# Nanobody variants against an Arcobacteraceae DUF2958 protein

A tryptophan on a strand of the target, a DUF2958 domain-containing protein from Arcobacteraceae, marked the site examined here. Around it lay aliphatic side chains, a neighbouring strand tyrosine and a helix leading into a tyrosine-bearing loop. All structures and outcomes below were predicted by computation, and none was measured.

Target sequence: MYENFTDEQLKGIPALYAQDGLGEEKTKVYLKVSLRDYIWLITEYNPEEDLFFGFACLGDVEMAELGYISKIELEGIVNEYPVEVEKVDITLKEAKEKWIN

Starting nanobody sequence: EVQLVESGGGVVQPGGSLRLSCAASGFTGPIMSMYWYRQAAGIERELIASIQYVGTTAYVDSVKGRFTISRDNSENTMYLQMNSLRAEDTGLYYCTATTLERDSSGDPVLLDYWGQGTLVTVSS

The two are predicted to dock like this:
């Protein structure tokens, strides 16, 4: 059911608000989740609410934003579609420059 | 095939509120993202708000704090609550959606759909 979000993938992702105020040059991205032109860059995680925080870009860079991401709804897509999930160690600024154009 | 039907447009005075709805039907996979666009006379259509299947929302600056987008994934209905309306909000409001479907080979594809629009007029 949660084959692409294993306990090992989720381990070490900081709690919500742990990176608040750091700015994109210091905020770390821990998971890169992608499907076609869709990309989710996960920076924070609350396991009690099944809630990620991160940068979501659905093909439209203009509307790409930091925000809350439902883990349960994202897993519904990951389990049925060829979504890539990758543990990463990169700043938000670097990730946006590398994968969000 | 996916069909999008908007409702809730009308005439309202400045400072008033309207709630737009967009009902989706005919989809075969998740509706990955839904959007509201608006088009005033003589101006290019502009994207004003988005909401993802996973819950993430985004707004252009001109509507932040006044408009709220929401969706109900179980009913595949999207809403736009518009408060503190101004004359410059007058225009034709379109609902759009991008669905994740499968082609004849079973491969996932993203397809875009548009509604026909609902008119919002803000005038005193």
């Amino acid at each position: 059911m949660y084959e692409n979000f294993t306990d090992e993938q989720l381990k070490g992702i900081p709690a919500l608000y742990a990176q608040d105020g750091l700015g994109e040059e210091k905020t770390k991205v821990y998971l890169k989740v992608s499907l076609r032109d869709y990309i989710w860059l996960i920076t924070e995680y609350n396991p009690e609410e099944d809630l990620f925080f991160g940068f979501a870009c659905l093909g439209d860079v203009e509307m790409a934003e930091l925000g809350y991401i439902s883990k349960i709804e994202l897993e519904g897509i990951v389990n049925e579609y060829p979504v890539e999930v990758e543990k990463v160690d990169i700043t938000l600024k670097e990730a946006k420059e590398k994968w969000i154009n | 095939e996916v069909q999008l039907v908007e409702s809730g447009g009308g005439v309202v005075q400045p400072g008033g509120s309207l709630r737009l709805s967009c009902a989706a039907s005919g989809f075969t996979g998740p509706i990955m993202s839904m959007y509201w666009y608006r088009q005033a006379a003589g101006i290019e259509r502009e994207l004003i708000a988005s909401i993802q299947y996973v819950g993430t929302t985004a707004y252009v600056d001109s509507v932040k704090g006044r408009f709220t987008i929401s969706r109900d994934n179980s009913e595949n209905t999207m809403y736009l609550q518009m408060n503190s309306l101004r004359a410059e909000d007058t225009g034709l409001y379109y609902c759009t959606a991008t669905t994740l479907e499968r082609d004849s080979s079973g491969d996932p594809v993203l397809l875009d759909y548009w509604g026909q629009g609902t008119l919002v007029t803000v005038s005193s």

Residues were numbered sequentially along each chain, without an antibody numbering scheme. At each step, a variant of the binder was ranked against the baseline, the best design up to that point.

## The target helix and its adjoining loop

In step 1, the interface after V to A at position 54 was predicted to be about as stable as before. This CDR2 valine had rested against target W40, I69, E73 and L74. Alanine gave up much of that packing but kept the main-chain hydrogen bond with S70 and added one to E73, which may have compensated. The baseline was unchanged.

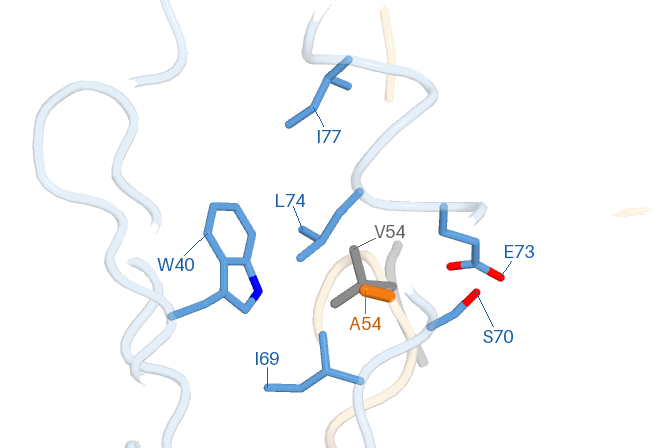
V to A at position 54, with the old side chain in gray, the new one in orange and target W40, I69, S70, E73, L74 and I77 in blue. Only one of the repeated predictions is pictured each time, with dashes for its possible hydrogen bonds; the description keeps to bonds found in a majority of the models.

After R to Y at position 102 in step 2, the predicted affinity was about the same. The CDR3 arginine had lain against target Y81 and hydrogen-bonded to the E80 backbone. Tyrosine preserved only the Y81 contact and was not adopted.

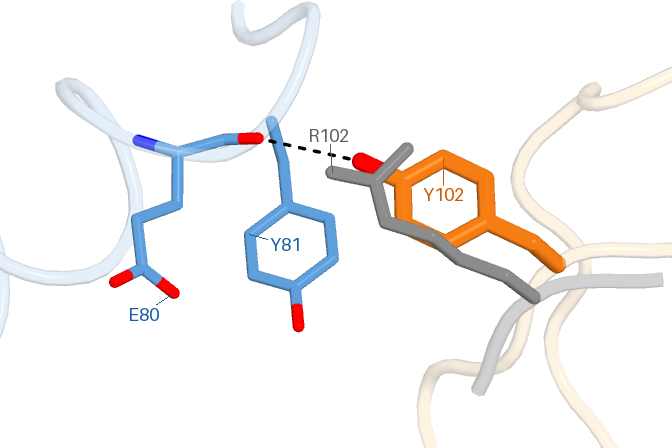
R to Y at position 102, beside target E80 and Y81.

In step 3, P to I at position 30 was computed to be better than the baseline. Proline in CDR1 had met only target Y81, whereas isoleucine also reached I77, plausibly covering more of the helix's nonpolar surface. Binder L100 gained a backbone hydrogen bond to Y81. The mutation was carried forward.

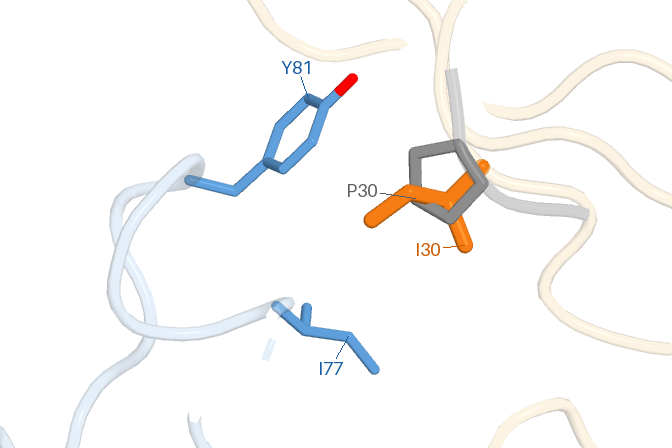
P to I at position 30, beside target I77 and Y81.

In step 4, the interface after V to I at position 54 was predicted to be far less stable. The variant could not be placed reliably, so its contacts were unknown. The recess among target W40, I69, E73 and L74 may have lacked room for an extra carbon. Valine stayed.

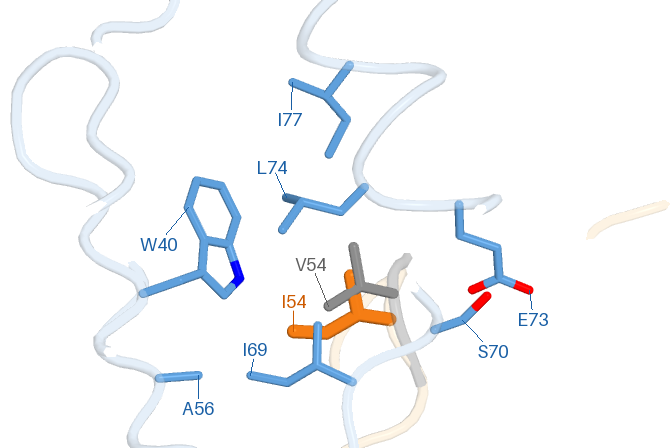
V to I at position 54, among target W40, I69, E73 and L74.

After V to A at position 54 in step 5, now alongside binder I30, the predicted affinity was lower. Alanine again formed backbone hydrogen bonds with target S70 and E73, but valine's packing vanished. Binder I30 also lost target I77, and binder N73 lost its bond to target E73. The cost of a smaller side chain apparently depended on the surrounding sequence, and valine was retained.

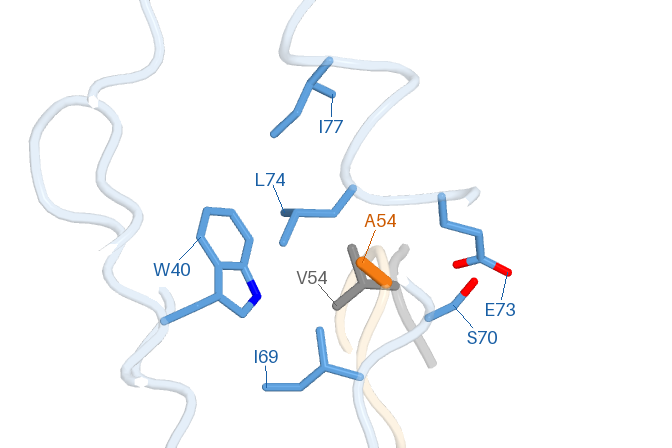
V to A at position 54, among target W40, I69, S70, E73 and L74.

## CDR3 at the target loops, and the neighbouring strands

In step 6, S to V at position 33 with L to F at position 100 was predicted to improve on the baseline. In CDR1, serine's hydrogen bond to target Y38 gave way to valine packing against L58. In CDR3, phenylalanine kept leucine's contacts with target L35 and Y81 and added R36, but lost the backbone bond to Y81. Binder I30 gained such a bond. Greater nonpolar burial may have helped, although neither mutation was isolated. Both were kept.

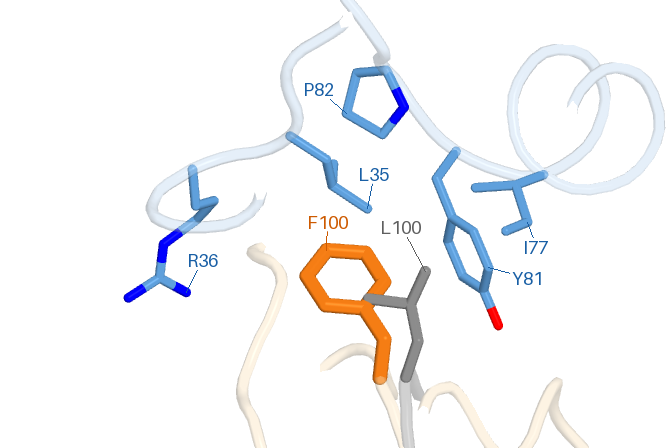
L to F at position 100, beside target L35, R36 and Y81.

In step 7, the modelled interface after F to A at position 100 was about as stable as before. Alanine lost target L35 and R36, but still touched Y81 and formed a backbone hydrogen bond to it. The ring therefore seemed dispensable in this setting, although the baseline kept phenylalanine.

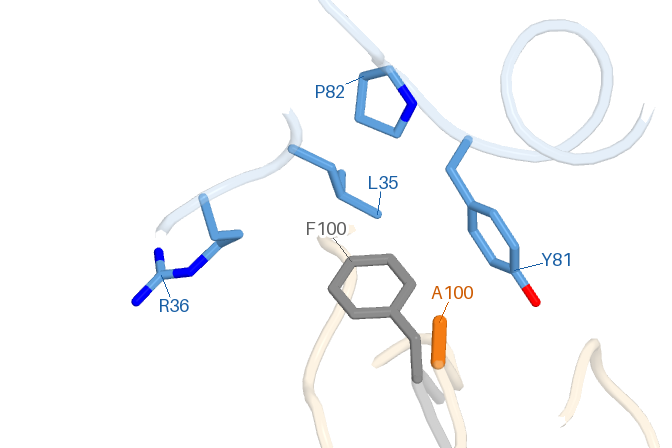
F to A at position 100, beside target L35, R36, Y81 and P82.

After Y to A at position 53 and T to D at position 56 in step 8, the expected affinity was far lower. In CDR2, tyrosine had covered target E73 and I77 and bonded to E73, while threonine had touched A56 and bonded to the Y68 backbone. No dependable binding geometry emerged for the variant. Losing the ring or burying a charge could each have been responsible, and both mutations were dropped.

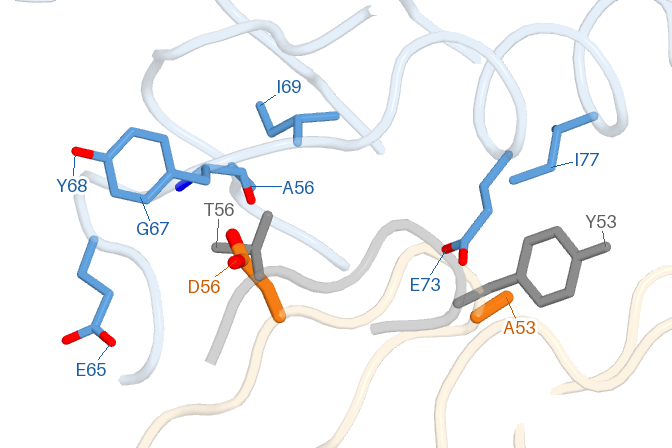
Y to A at position 53 and T to D at position 56, near target A56, Y68, E73 and I77.

In step 9, R to Y at position 102 was computed to be better than the baseline. Arginine had lost target Y81 in step 6 and now only grazed E80. Tyrosine restored packing against Y81, which may explain why a mutation that had been neutral in step 2 now helped. It entered the baseline.

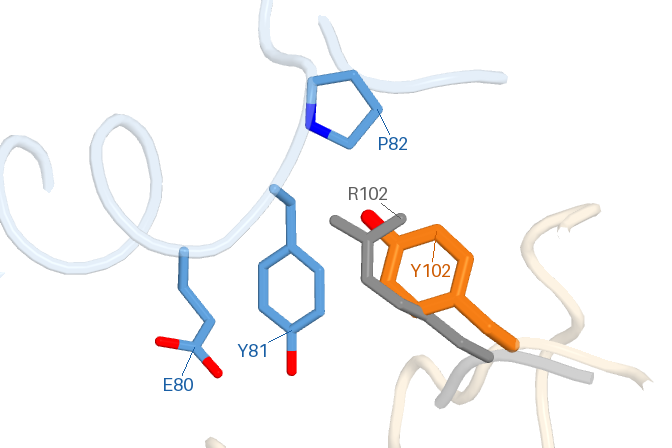
R to Y at position 102, beside target E80, Y81 and P82.

In step 10, the interface after G to A at position 55 and F to P at position 100 was predicted to be less stable. Position 55 in CDR2 merely brushed target Y68 with either residue. Proline kept target Y81 but lost L35 and Y38, and binder M32 parted from target W40. Both mutations restricted the backbone, so either might have distorted its loop. Neither was kept.

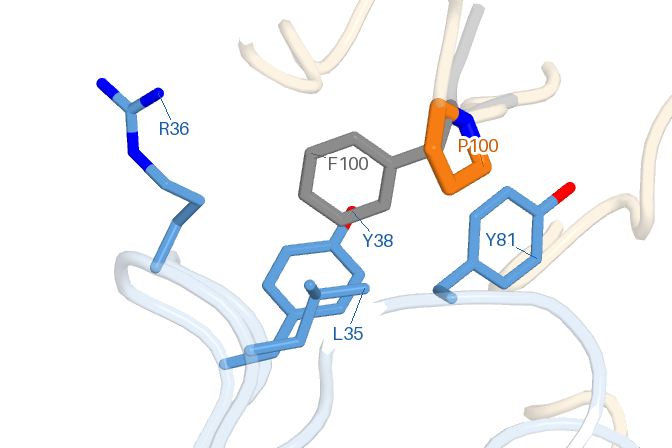
F to P at position 100, beside target L35, R36, Y38 and Y81.

## The aromatic patch and its rim

After M to W at position 32 and T to F at position 98 in step 11, the predicted affinity was higher. Methionine in CDR1 had contacted target Y38, W40 and I77, and tryptophan extended that reach to L35, Y81 and V83. Position 98 in CDR3 scarcely met Y38 before or after. The contacts suggested that the broad indole filled the hydrophobic patch more completely, but its contribution was not isolated. Both mutations were carried forward.

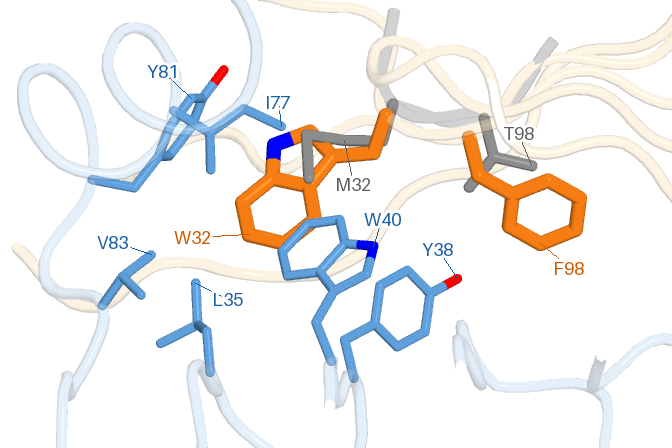
M to W at position 32 and T to F at position 98, with target L35, Y38, W40, I77, Y81 and V83.

In step 12, Y to N at position 53 with F to M at position 100 was predicted to be worse than the baseline. Asparagine held target I77 but lost E73, while methionine held Y38 and Y81 but lost L35 and R36. Binder W32 also exchanged target V83 for L58. Thinner packing around the rim was a possible cause, and the pair was discarded.

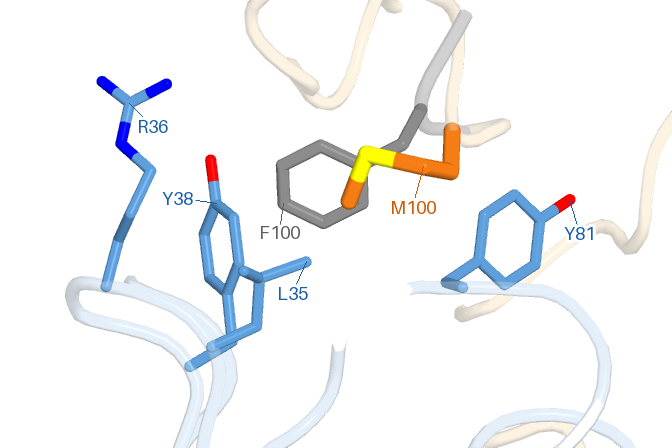
F to M at position 100, beside target L35, R36, Y38 and Y81.

In step 13, the modelled interface after F to Y at position 100 and P to E at position 108 was far less stable. Tyrosine retained phenylalanine's partners except target R36. Glutamate formed a salt bridge with R36, but gave up the CDR3 proline's backbone bond to that residue and its packing against target L35 and P82. The charge pair may have been poor compensation for a ring that also stiffened the loop, although the added tyrosine hydroxyl could have contributed. The baseline stood.

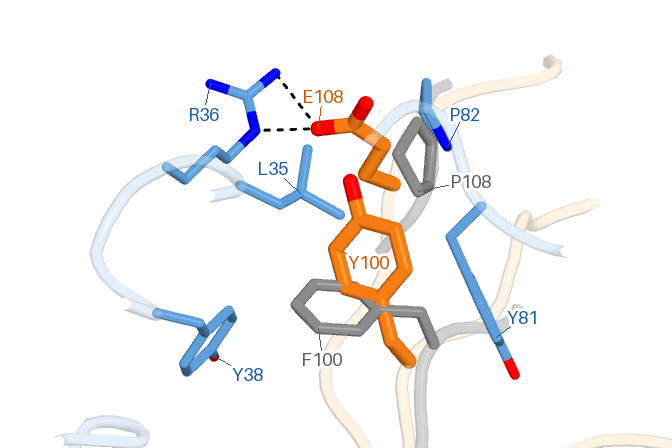
F to Y at position 100 and P to E at position 108, with target L35, R36, Y38, Y81 and P82.

## CDR2 and the surface around target L58

After S to K at position 50 and Q to M at position 52 in step 14, the computed affinity was far lower. Serine had touched target M63, and glutamine had lain against L58 while hydrogen-bonding to W40. The variant's placement was uncertain. A long, charged lysine may have fitted poorly, or methionine may have failed to replace the polar bond. Neither was retained.

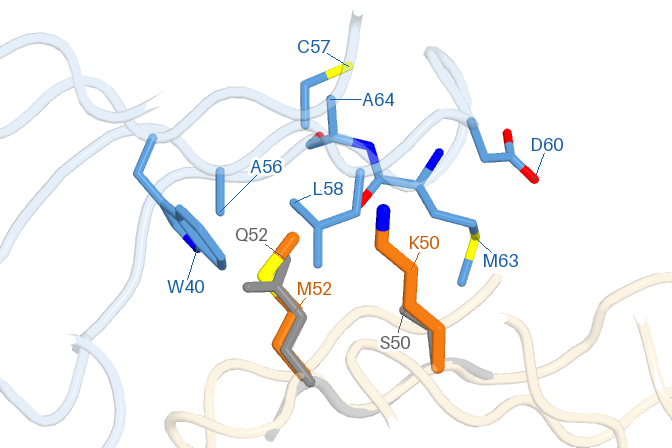
S to K at position 50 and Q to M at position 52, laid onto the earlier design's pose near target W40, L58 and M63.

In step 15, G to A at position 55, this time alone, was predicted to be far worse than the baseline. A marginal contact shifted from target Y68 to E73, and binder T56 lost target A56. These small changes did not explain so large an effect. The loop may have needed backbone angles accessible mainly to glycine, consistent with step 10. Glycine stayed.

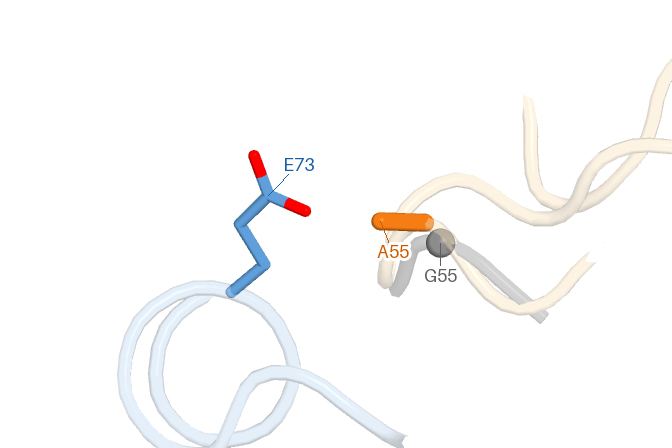
G to A at position 55, near target E73.

In step 16, the interface after Y to K at position 35 was predicted to be about as stable as before. The CDR1 tyrosine's hydrogen bond to the target L58 backbone was replaced by a salt bridge with D60. That gain may have offset losses elsewhere, including the contact of binder W32 with target Y38. Tyrosine was retained.

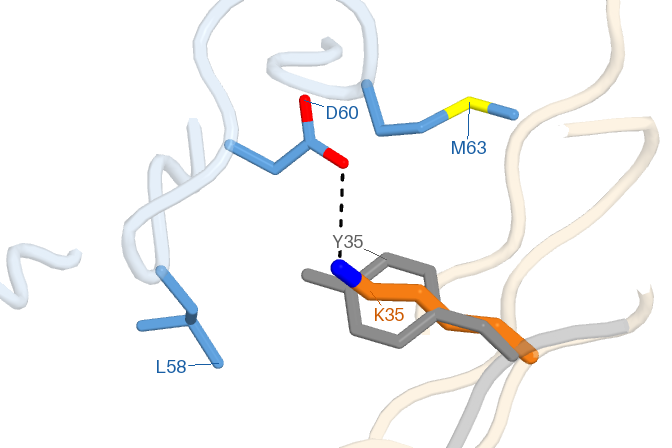
Y to K at position 35, near target L58, D60 and M63.

## The assembled interface

The best design was the step 11 variant, which the predictions ranked far above the start. It differed by binder I30, W32, V33, F98, F100 and Y102, and its interface was modelled with confidence.

Final sequence: EVQLVESGGGVVQPGGSLRLSCAASGFTGIIWVMYWYRQAAGIERELIASIQYVGTTAYVDSVKGRFTISRDNSENTMYLQMNSLRAEDTGLYYCTAFTFEYDSSGDPVLLDYWGQGTLVTVSS

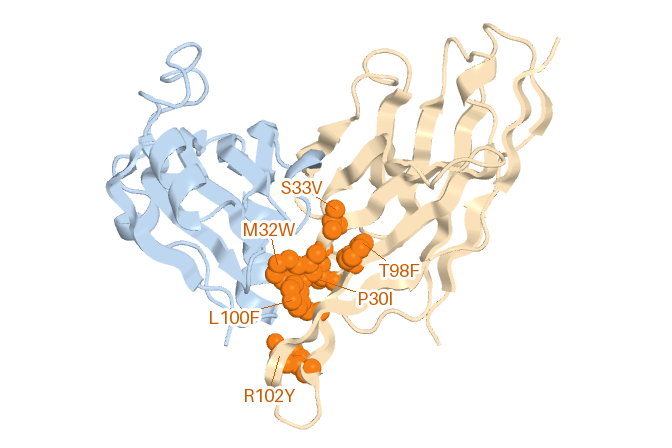
The final complex, with the target in pale blue, the binder in pale orange and side chains differing from the start as orange spheres.

The predictions favored broad hydrophobic coverage of target L35, Y38, W40, I77 and Y81. Isoleucine at binder position 30 helped on its own, as did tyrosine at 102 in the later background. Tryptophan at 32 and valine at 33 came with gains shared with other mutations. Position 100 accepted phenylalanine or alanine, and position 35 accepted either a hydrogen-bonding tyrosine or a lysine facing target D60.

In CDR2, the predictions favored a close fit: valine at 54, paired with the target S70 backbone, followed by glycine at 55. They disfavored enlarging either residue and, in one background, shrinking the valine. Paired mutations gave less direct support for a small residue at 50, hydrogen-bonding side chains at 52 and 56, an aromatic at 53 and proline at 108. Every variant that placed a charge at 50, 56 or 108 was predicted to bind far less well, although each also carried a second mutation.